# Side-chain changes in a minibinder against a bacterial DUF4446 protein

The target is a bacterial DUF4446 domain-containing protein.

Target sequence: MFGIFNKNKKEPENLKEVLAKFDDLKKKFQKISDELEALKKQSKFFTQKVGVLRYNPFSGQGGDQSFTVALLDANSDGVVITSIYSRDGNRVYAKPIKNSGSEYALSSEEKKAIDMAVTS

Starting binder sequence: EEVEIEVEVKNNDQLLELIIAVAKSFGGPFSLDVKKDGRVKVKASSKDKSRHEAFKRAVEAAAEKLRRQ

Co-folded model of the target and the binder:
């Protein structure tokens, strides 16, 4: 009697234990899935669109030592940075970019760097 | 009117980090005069005194972040 009943109880207890482990695994998977979705949303704010333009605004002063760089996130928000080489050092200009544009005047080089970043 | 704050950077990685940190927190245009000895003058122009304070806070926060590295 107990041997047969214990076998039947063991089968339900083994099945219940397997189902409990499966439920635990489902909960862990859901947690990982939620964290992945949160990371995906956060990743939209990572710098991931980069455009680089090198040039010489003063021909006859050596190679292309000046540059413009656009650093944008997935929303095309970020910054455009222009460095102009001079004998005393570098003059660096930074302008905020919102949705690939700016409320501040952009040079042709700045616009080109942004276009390169967006289309890359 | 122009606000100018001098910051010292050890290398080009710190210079780039400074530029990015200020750009993210200030939200307006600014410029830097980068000297070969590592001194950097960070400048912004504004008619609004509250934007001068925002700029100063942005630069000081970025500079402090660099010192913790």
């Amino acid at each position: 009697m107990f041997g047969i009943f214990n076998k039947n109880k063991k089968e339900p207890e083994n099945l219940k234990e397997v189902l409990a482990k499966f439920d635990d695994l489902k909960k862990k998977f859901q947690k990982i899935s939620d964290e992945l979705e949160a990371l995906k949303k956060q990743s939209k704010f990572f710098t991931q669109k980069v455009g680089v333009l090198r040039y010489n605004p003063f021909s006859g002063q050596g190679g292309d030592q000046s540059f413009t760089v656009a650093l944008l996130d997935a929303n095309s928000d970020g910054v455009v940075i222009t460095s102009i080489y001079s004998r005393d050092g570098n003059r660096v200009y930074a302008k905020p970019i919102k949705n690939s544009g700016s409320e501040y005047a952009l040079s042709s080089e700045e616009k080109k760097a942004i276009d390169m970043a967006v289309t890359s | 009117e122009e606000v100018e704050i001098e910051v010292e950077v050890k290398n080009n990685d710190q210079l780039l980090e400074l530029i990015i940190a200020v750009a993210k927190s200030f939200g307006g245009p600014f410029s830097l005069d980068v000297k070969k000895d590592g001194r950097v003058k960070v400048k912004a122009s504004s008619k609004d005194k509250s934007r001068h304070e925002a700029f100063k806070r942005a630069v000081e926060a970025a500079a402090e972040k660099l010192r913790r590295q």

All structures and binding outcomes described here come from calculation rather than experiment.

## Trial 1: A23S + G28A

A23S + G28A outperforms the starting design in silico by a large margin and becomes the baseline. In the binder's first helix, S23 rests against target V79 as alanine did, while nearby binder I20 loosens its contact with target L71. In the following loop, A28 only grazes target A94, P96 and Y104, much like the glycine it replaces. These contacts do not explain the gain. Alanine may restrict the loop to a useful shape, but this trial cannot separate the two changes.

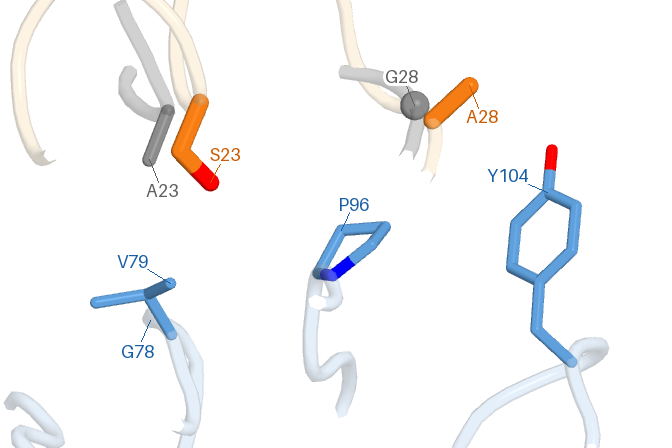
A23S + G28A near target G78, V79, P96 and Y104, with old side chains in gray, new ones in orange and target residues in blue. These views use one predicted model apiece and draw its polar contacts as dashes; the discussion ignores those that don't recur across predictions.

## Trial 2: A28S + V34S

Predicted binding is greatly reduced by A28S + V34S, and the baseline stands. Binder loop residue 28 remains at the fringe of target A94, P96 and Y104. Residue 34, in the binder's second strand, keeps its backbone hydrogen bond to target N90. The contacts therefore show no cause for the loss. Both changes replace a nonpolar side chain with a polar one, and serine favors a strand less than valine does, so either could contribute.

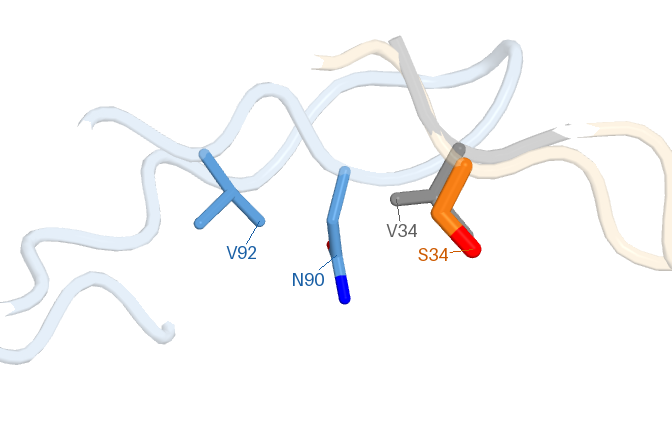
V34S beside target N90 and V92.

## Trial 3: P29A

The calculation strongly disfavors P29A, which is discarded. In the baseline, this binder loop proline lies against target K95, P96 and Y104; with alanine, the binder cannot be placed reliably on the target. Proline offers a nonpolar ring suited to neighboring proline and tyrosine rings, and it also constrains the backbone just before the second strand. Losing either property could account for the result.

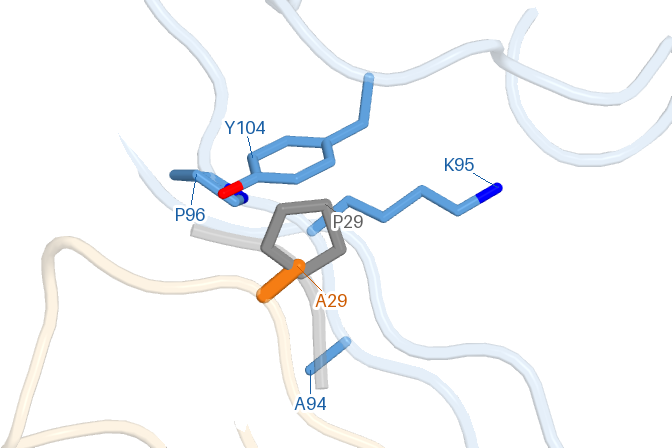
P29A with target A94, K95, P96 and Y104.

## Trial 4: I20M

I20M leaves predicted binding essentially unchanged and is not carried forward. Binder I20, in the first helix, makes only glancing contact with target L71. The longer methionine reaches target T47 as well, but engages neither residue closely. This suggests a peripheral position where extra nonpolar reach adds little.

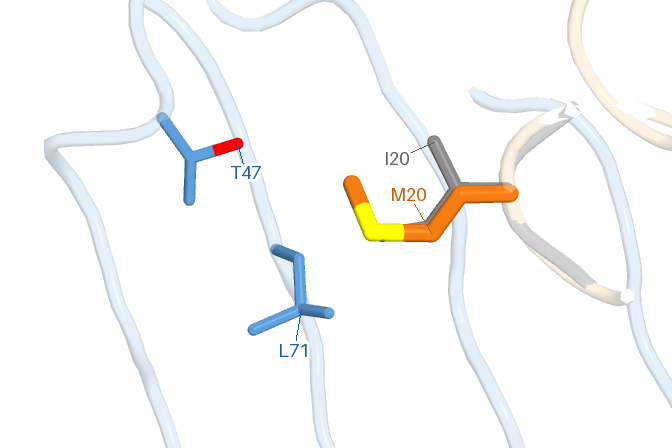
I20M near target T47 and L71.

## Trial 5: A28S + L32I

A28S + L32I underperforms the baseline by a wide margin in silico, and neither change is kept. Beforehand, binder A28 skims target A94, P96 and Y104, while L32 in the second strand engages target V92 through both a backbone hydrogen bond and its side chain. The variant has no dependable modelled arrangement, so its contacts are unknown. A hydroxyl in the loop, branching closer to the strand backbone, or both may be responsible.

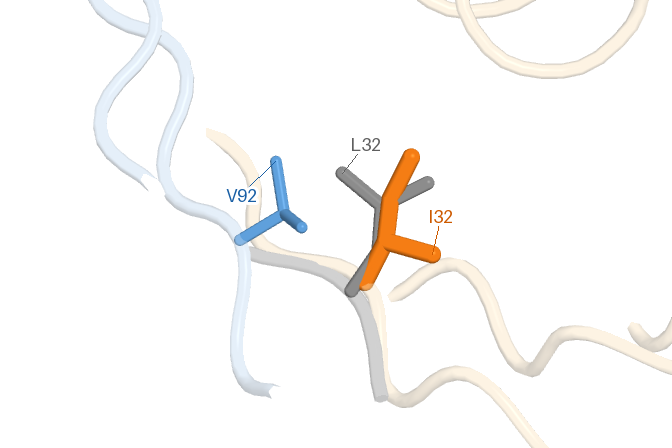
L32I beside target V92.

## Trial 6: S23V + D33S

With S23V + D33S, predicted binding is sharply reduced, so the baseline is retained. On the binder helix, valine keeps the contact with target V79 and extends to P96. On the second strand, binder D33 had formed a salt bridge with target R91, whereas serine only brushes target N90 and R91. Loss of the charge pair is the more evident explanation, although the paired changes leave this an inference.

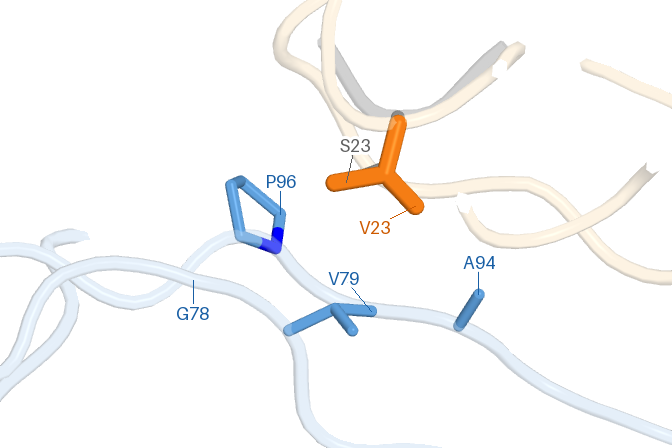
S23V among target G78, V79, A94 and P96.

## Trial 7: P29L + L32M

P29L + L32M is heavily disfavored by the calculation and is set aside. The baseline seats binder P29 against target K95, P96 and Y104, and binder L32 against target V92, but the variant yields no trustworthy placement. The resemblance to P29A suggests that a larger nonpolar side chain cannot stand in for the proline ring. Methionine at position 32 may also contribute.

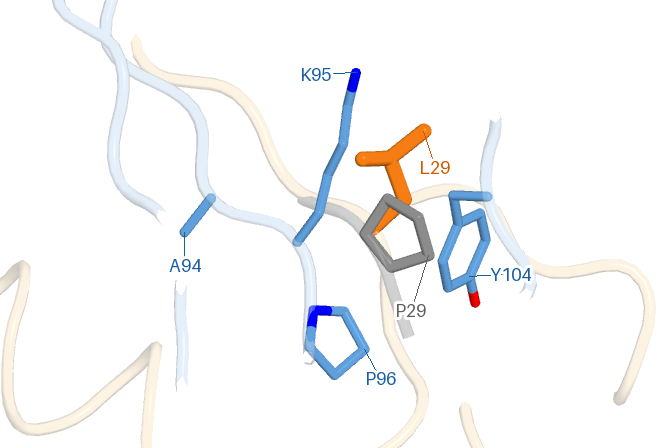
P29L with target A94, K95, P96 and Y104.

## Trial 8: I19T

I19T reduces predicted binding, and isoleucine is retained. Either residue at this position in the binder's first helix contacts target I81, and the variant also brings binder I20 against target L71. That added contact evidently does not compensate. Threonine is smaller and carries a hydroxyl, which probably makes it a poorer partner for the hydrocarbon side chain of target I81.

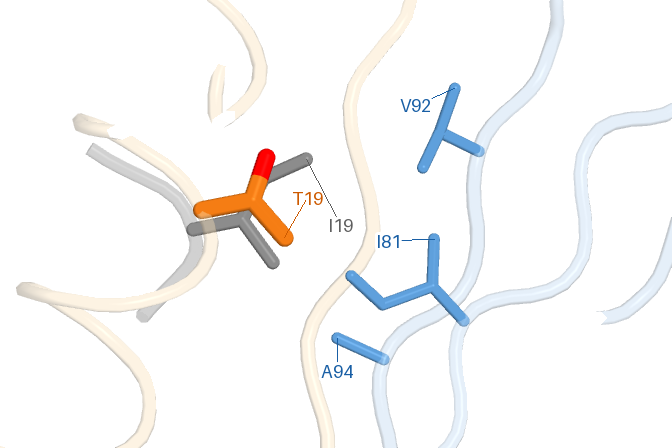
I19T near target I81, V92 and A94.

## Trial 9: V34L

V34L performs about as well as the baseline in silico and is not adopted. Leucine preserves the backbone hydrogen bond from the binder's second strand to target N90 and adds side-chain contact with target N90 and V92. The extra surface brings no clear benefit, suggesting that valine already supplies what this position needs.

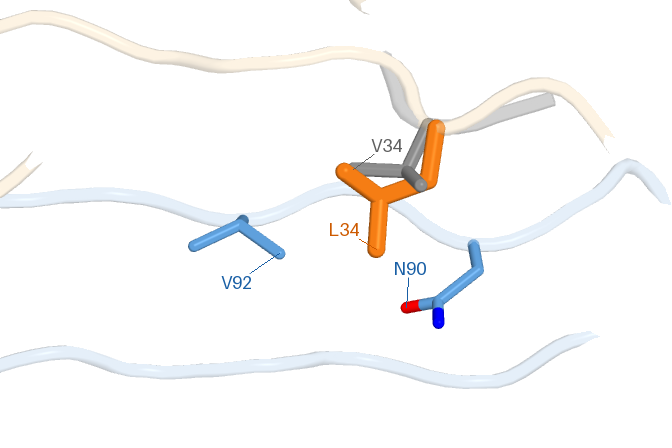
V34L beside target N90 and V92.

## Trial 10: A28G + D48N

The calculation disfavors A28G + D48N by a large margin, leaving the baseline in place. Binder residue 28 stays in light contact with target A94, P96 and Y104. Binder residue 48, in another loop, has no consistent contact with the target in either form. Position 28 is the likelier cause, since the earlier pairs that remove its alanine also fare poorly. An effect on loop shape is plausible, but the contacts do not show one, and removing the charge at position 48 could matter too.

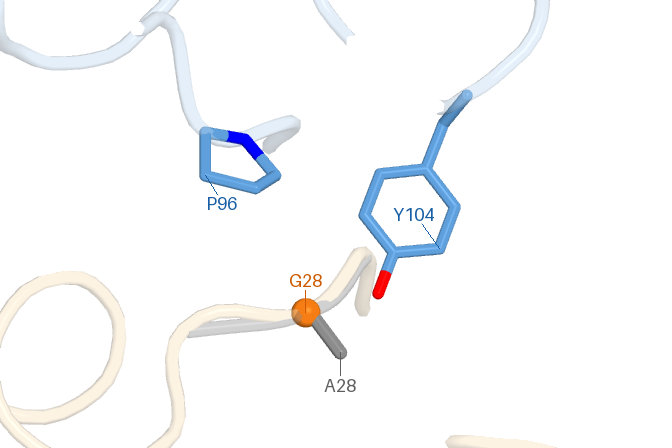
A28G near target P96 and Y104.

## Trial 11: S23A

S23A underperforms in silico, so serine stays in the baseline. Both side chains lie against target V79 from the binder's first helix, and the contacts do not reveal why they differ. Serine may simply fill the space a little better. Because this change reverses only part of trial 1, it shows that serine makes its own contribution to predicted binding when binder A28 is present.

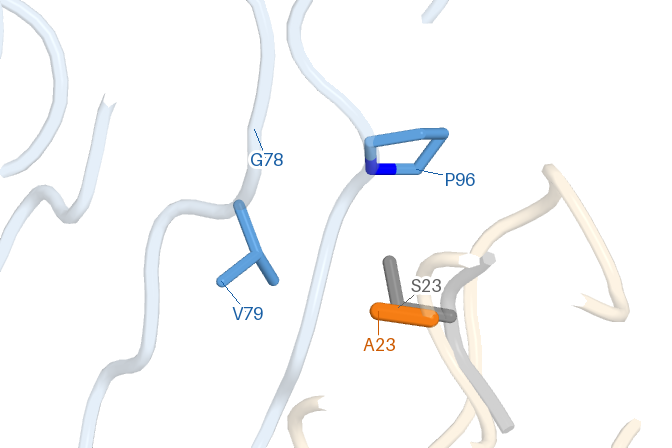
S23A with target G78, V79 and P96.

## Trial 12: F30I + S31V

Predicted binding is improved by F30I + S31V, and both changes enter the baseline. In the binder's second strand, I30 keeps the backbone hydrogen bond and side-chain contact that phenylalanine made with target A94. V31 retains serine's contact with target Y93 and also meets target R91. On the binder helix, I20 settles against target L71 while S23 eases away from target V79.

Isoleucine and valine are β-branched and favor extended backbones, so they may steady the pairing of binder and target strands. Valine also offers nonpolar surface to the tyrosine ring and the aliphatic part of the arginine. Neither change is tested alone, so the gain belongs to the pair.

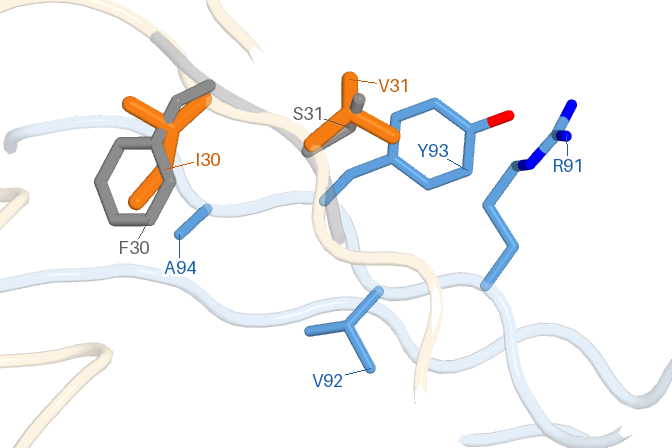
F30I + S31V alongside target R91, V92, Y93 and A94.

## Trial 13: L32M

L32M is disfavored by the calculation and is dropped. The binder strand keeps its backbone hydrogen bond to target V92, but methionine loses leucine's side-chain contact with that residue. Binder I19 now meets target V92, without making up the difference. Leucine's compact, forked end appears to fit here better than a flexible, unbranched chain.

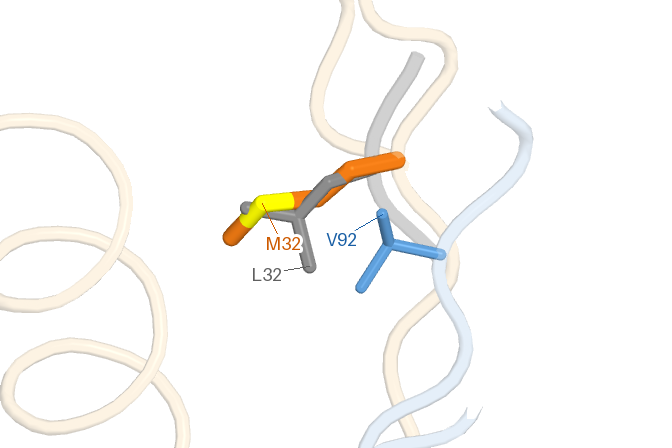
L32M beside target V92.

## Trial 14: S23V

S23V outperforms the baseline in silico and is carried forward. Binder S23 sits only loosely against target V79, K95 and P96, whereas valine makes close contact with these residues and with target A94. Its methyl groups plausibly fill a largely nonpolar space between the binder helix and the target strands. Together with trial 11, this suggests that modest bulk beyond alanine matters more than a hydroxyl. It also points toward D33S as the liability in trial 6, although binder positions 30 and 31 differ between the two backgrounds.

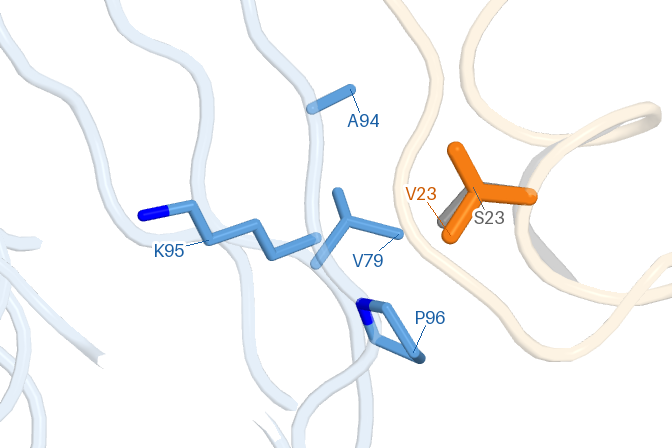
S23V among target V79, A94, K95 and P96.

## Trial 15: V31R + L32I

V31R + L32I lowers predicted binding, and the baseline is unchanged. In the binder's second strand, R31 still lies against target Y93 but gives up valine's contact with target R91. I32 preserves both the backbone hydrogen bond and the side-chain contact with target V92. Target R91 also loses its salt bridge to binder D33 and is no longer close to the similarly charged binder K43. The new arginine may repel target R91, at a cost exceeding any relief from its separation from K43. A contribution from L32I cannot be excluded.

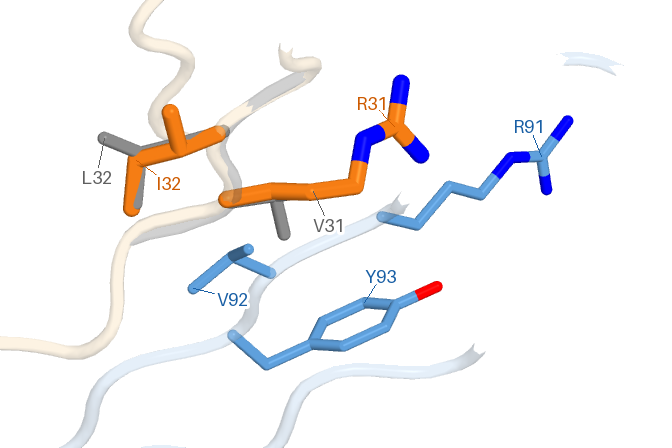
V31R + L32I alongside target R91, V92 and Y93.

## Trial 16: V23Y + L32R

In silico, V23Y + L32R greatly underperforms the baseline and is rejected. Binder V23 had nestled against target V79, A94, K95 and P96, and binder L32 had paired with target V92. The variant's position on the target is too uncertain to assign new contacts. Tyrosine may be too large for the space that valine fills, and arginine would bring a charge to a nonpolar contact, but their effects cannot be separated.

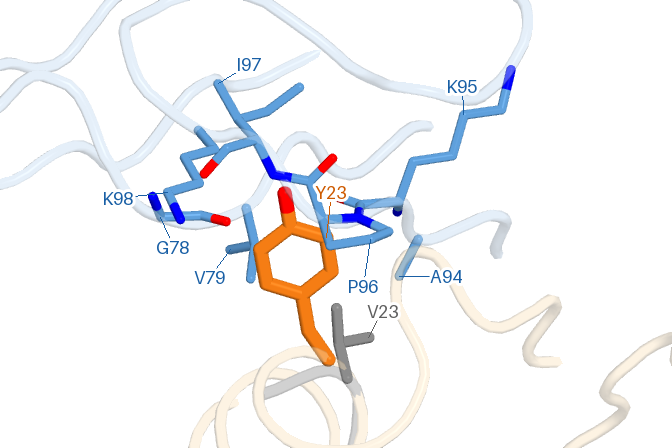
V23Y, superimposed on the baseline's pose, with target G78, V79, A94, K95, P96, I97 and K98.

## Final design and interface preferences

The best design is that of trial 14, which differs from the start by A23V + G28A + F30I + S31V. Its predicted binding is greatly improved over the starting design, and its interface is modelled with confidence.

Final binder sequence: EEVEIEVEVKNNDQLLELIIAVVKSFGAPIVLDVKKDGRVKVKASSKDKSRHEAFKRAVEAAAEKLRRQ

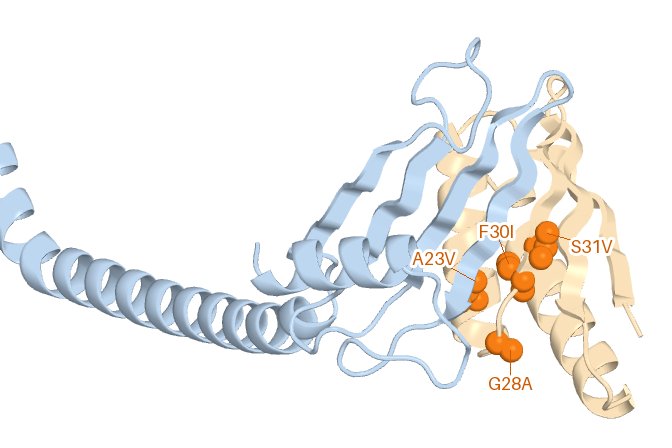
The whole final complex, with the target in pale blue, the binder in pale orange and side chains that differ from the start as orange spheres.

The predictions favor a binder that pairs a strand with the target, using backbone hydrogen bonds from binder positions 30, 32 and 34 to target A94, V92 and N90, respectively. Along this strand they favor β-branched I30 and V31 as a pair, and leucine at 32 against target V92. An acidic residue at 33 appears useful opposite target R91, while position 34 accepts valine or leucine.

On the binder helix, the calculation prefers nonpolar isoleucine at 19 against target I81 and compact valine at 23 against the patch around target V79 and P96. Position 20 tolerates isoleucine or methionine. In the binder loop, it favors P29 against target K95, P96 and Y104, and probably alanine at 28. In the final model, that alanine rests on target Y104, which also forms a hydrogen bond with the backbone of binder G27.

The clearest changes to avoid, according to these predictions, are replacing binder P29, placing threonine at 19 or methionine at 32, and shrinking residue 23. Paired changes argue more tentatively against glycine or serine at 28, serine at 33 or 34, isoleucine at 32, a bulky aromatic at 23, and positive charge at 31 or 32.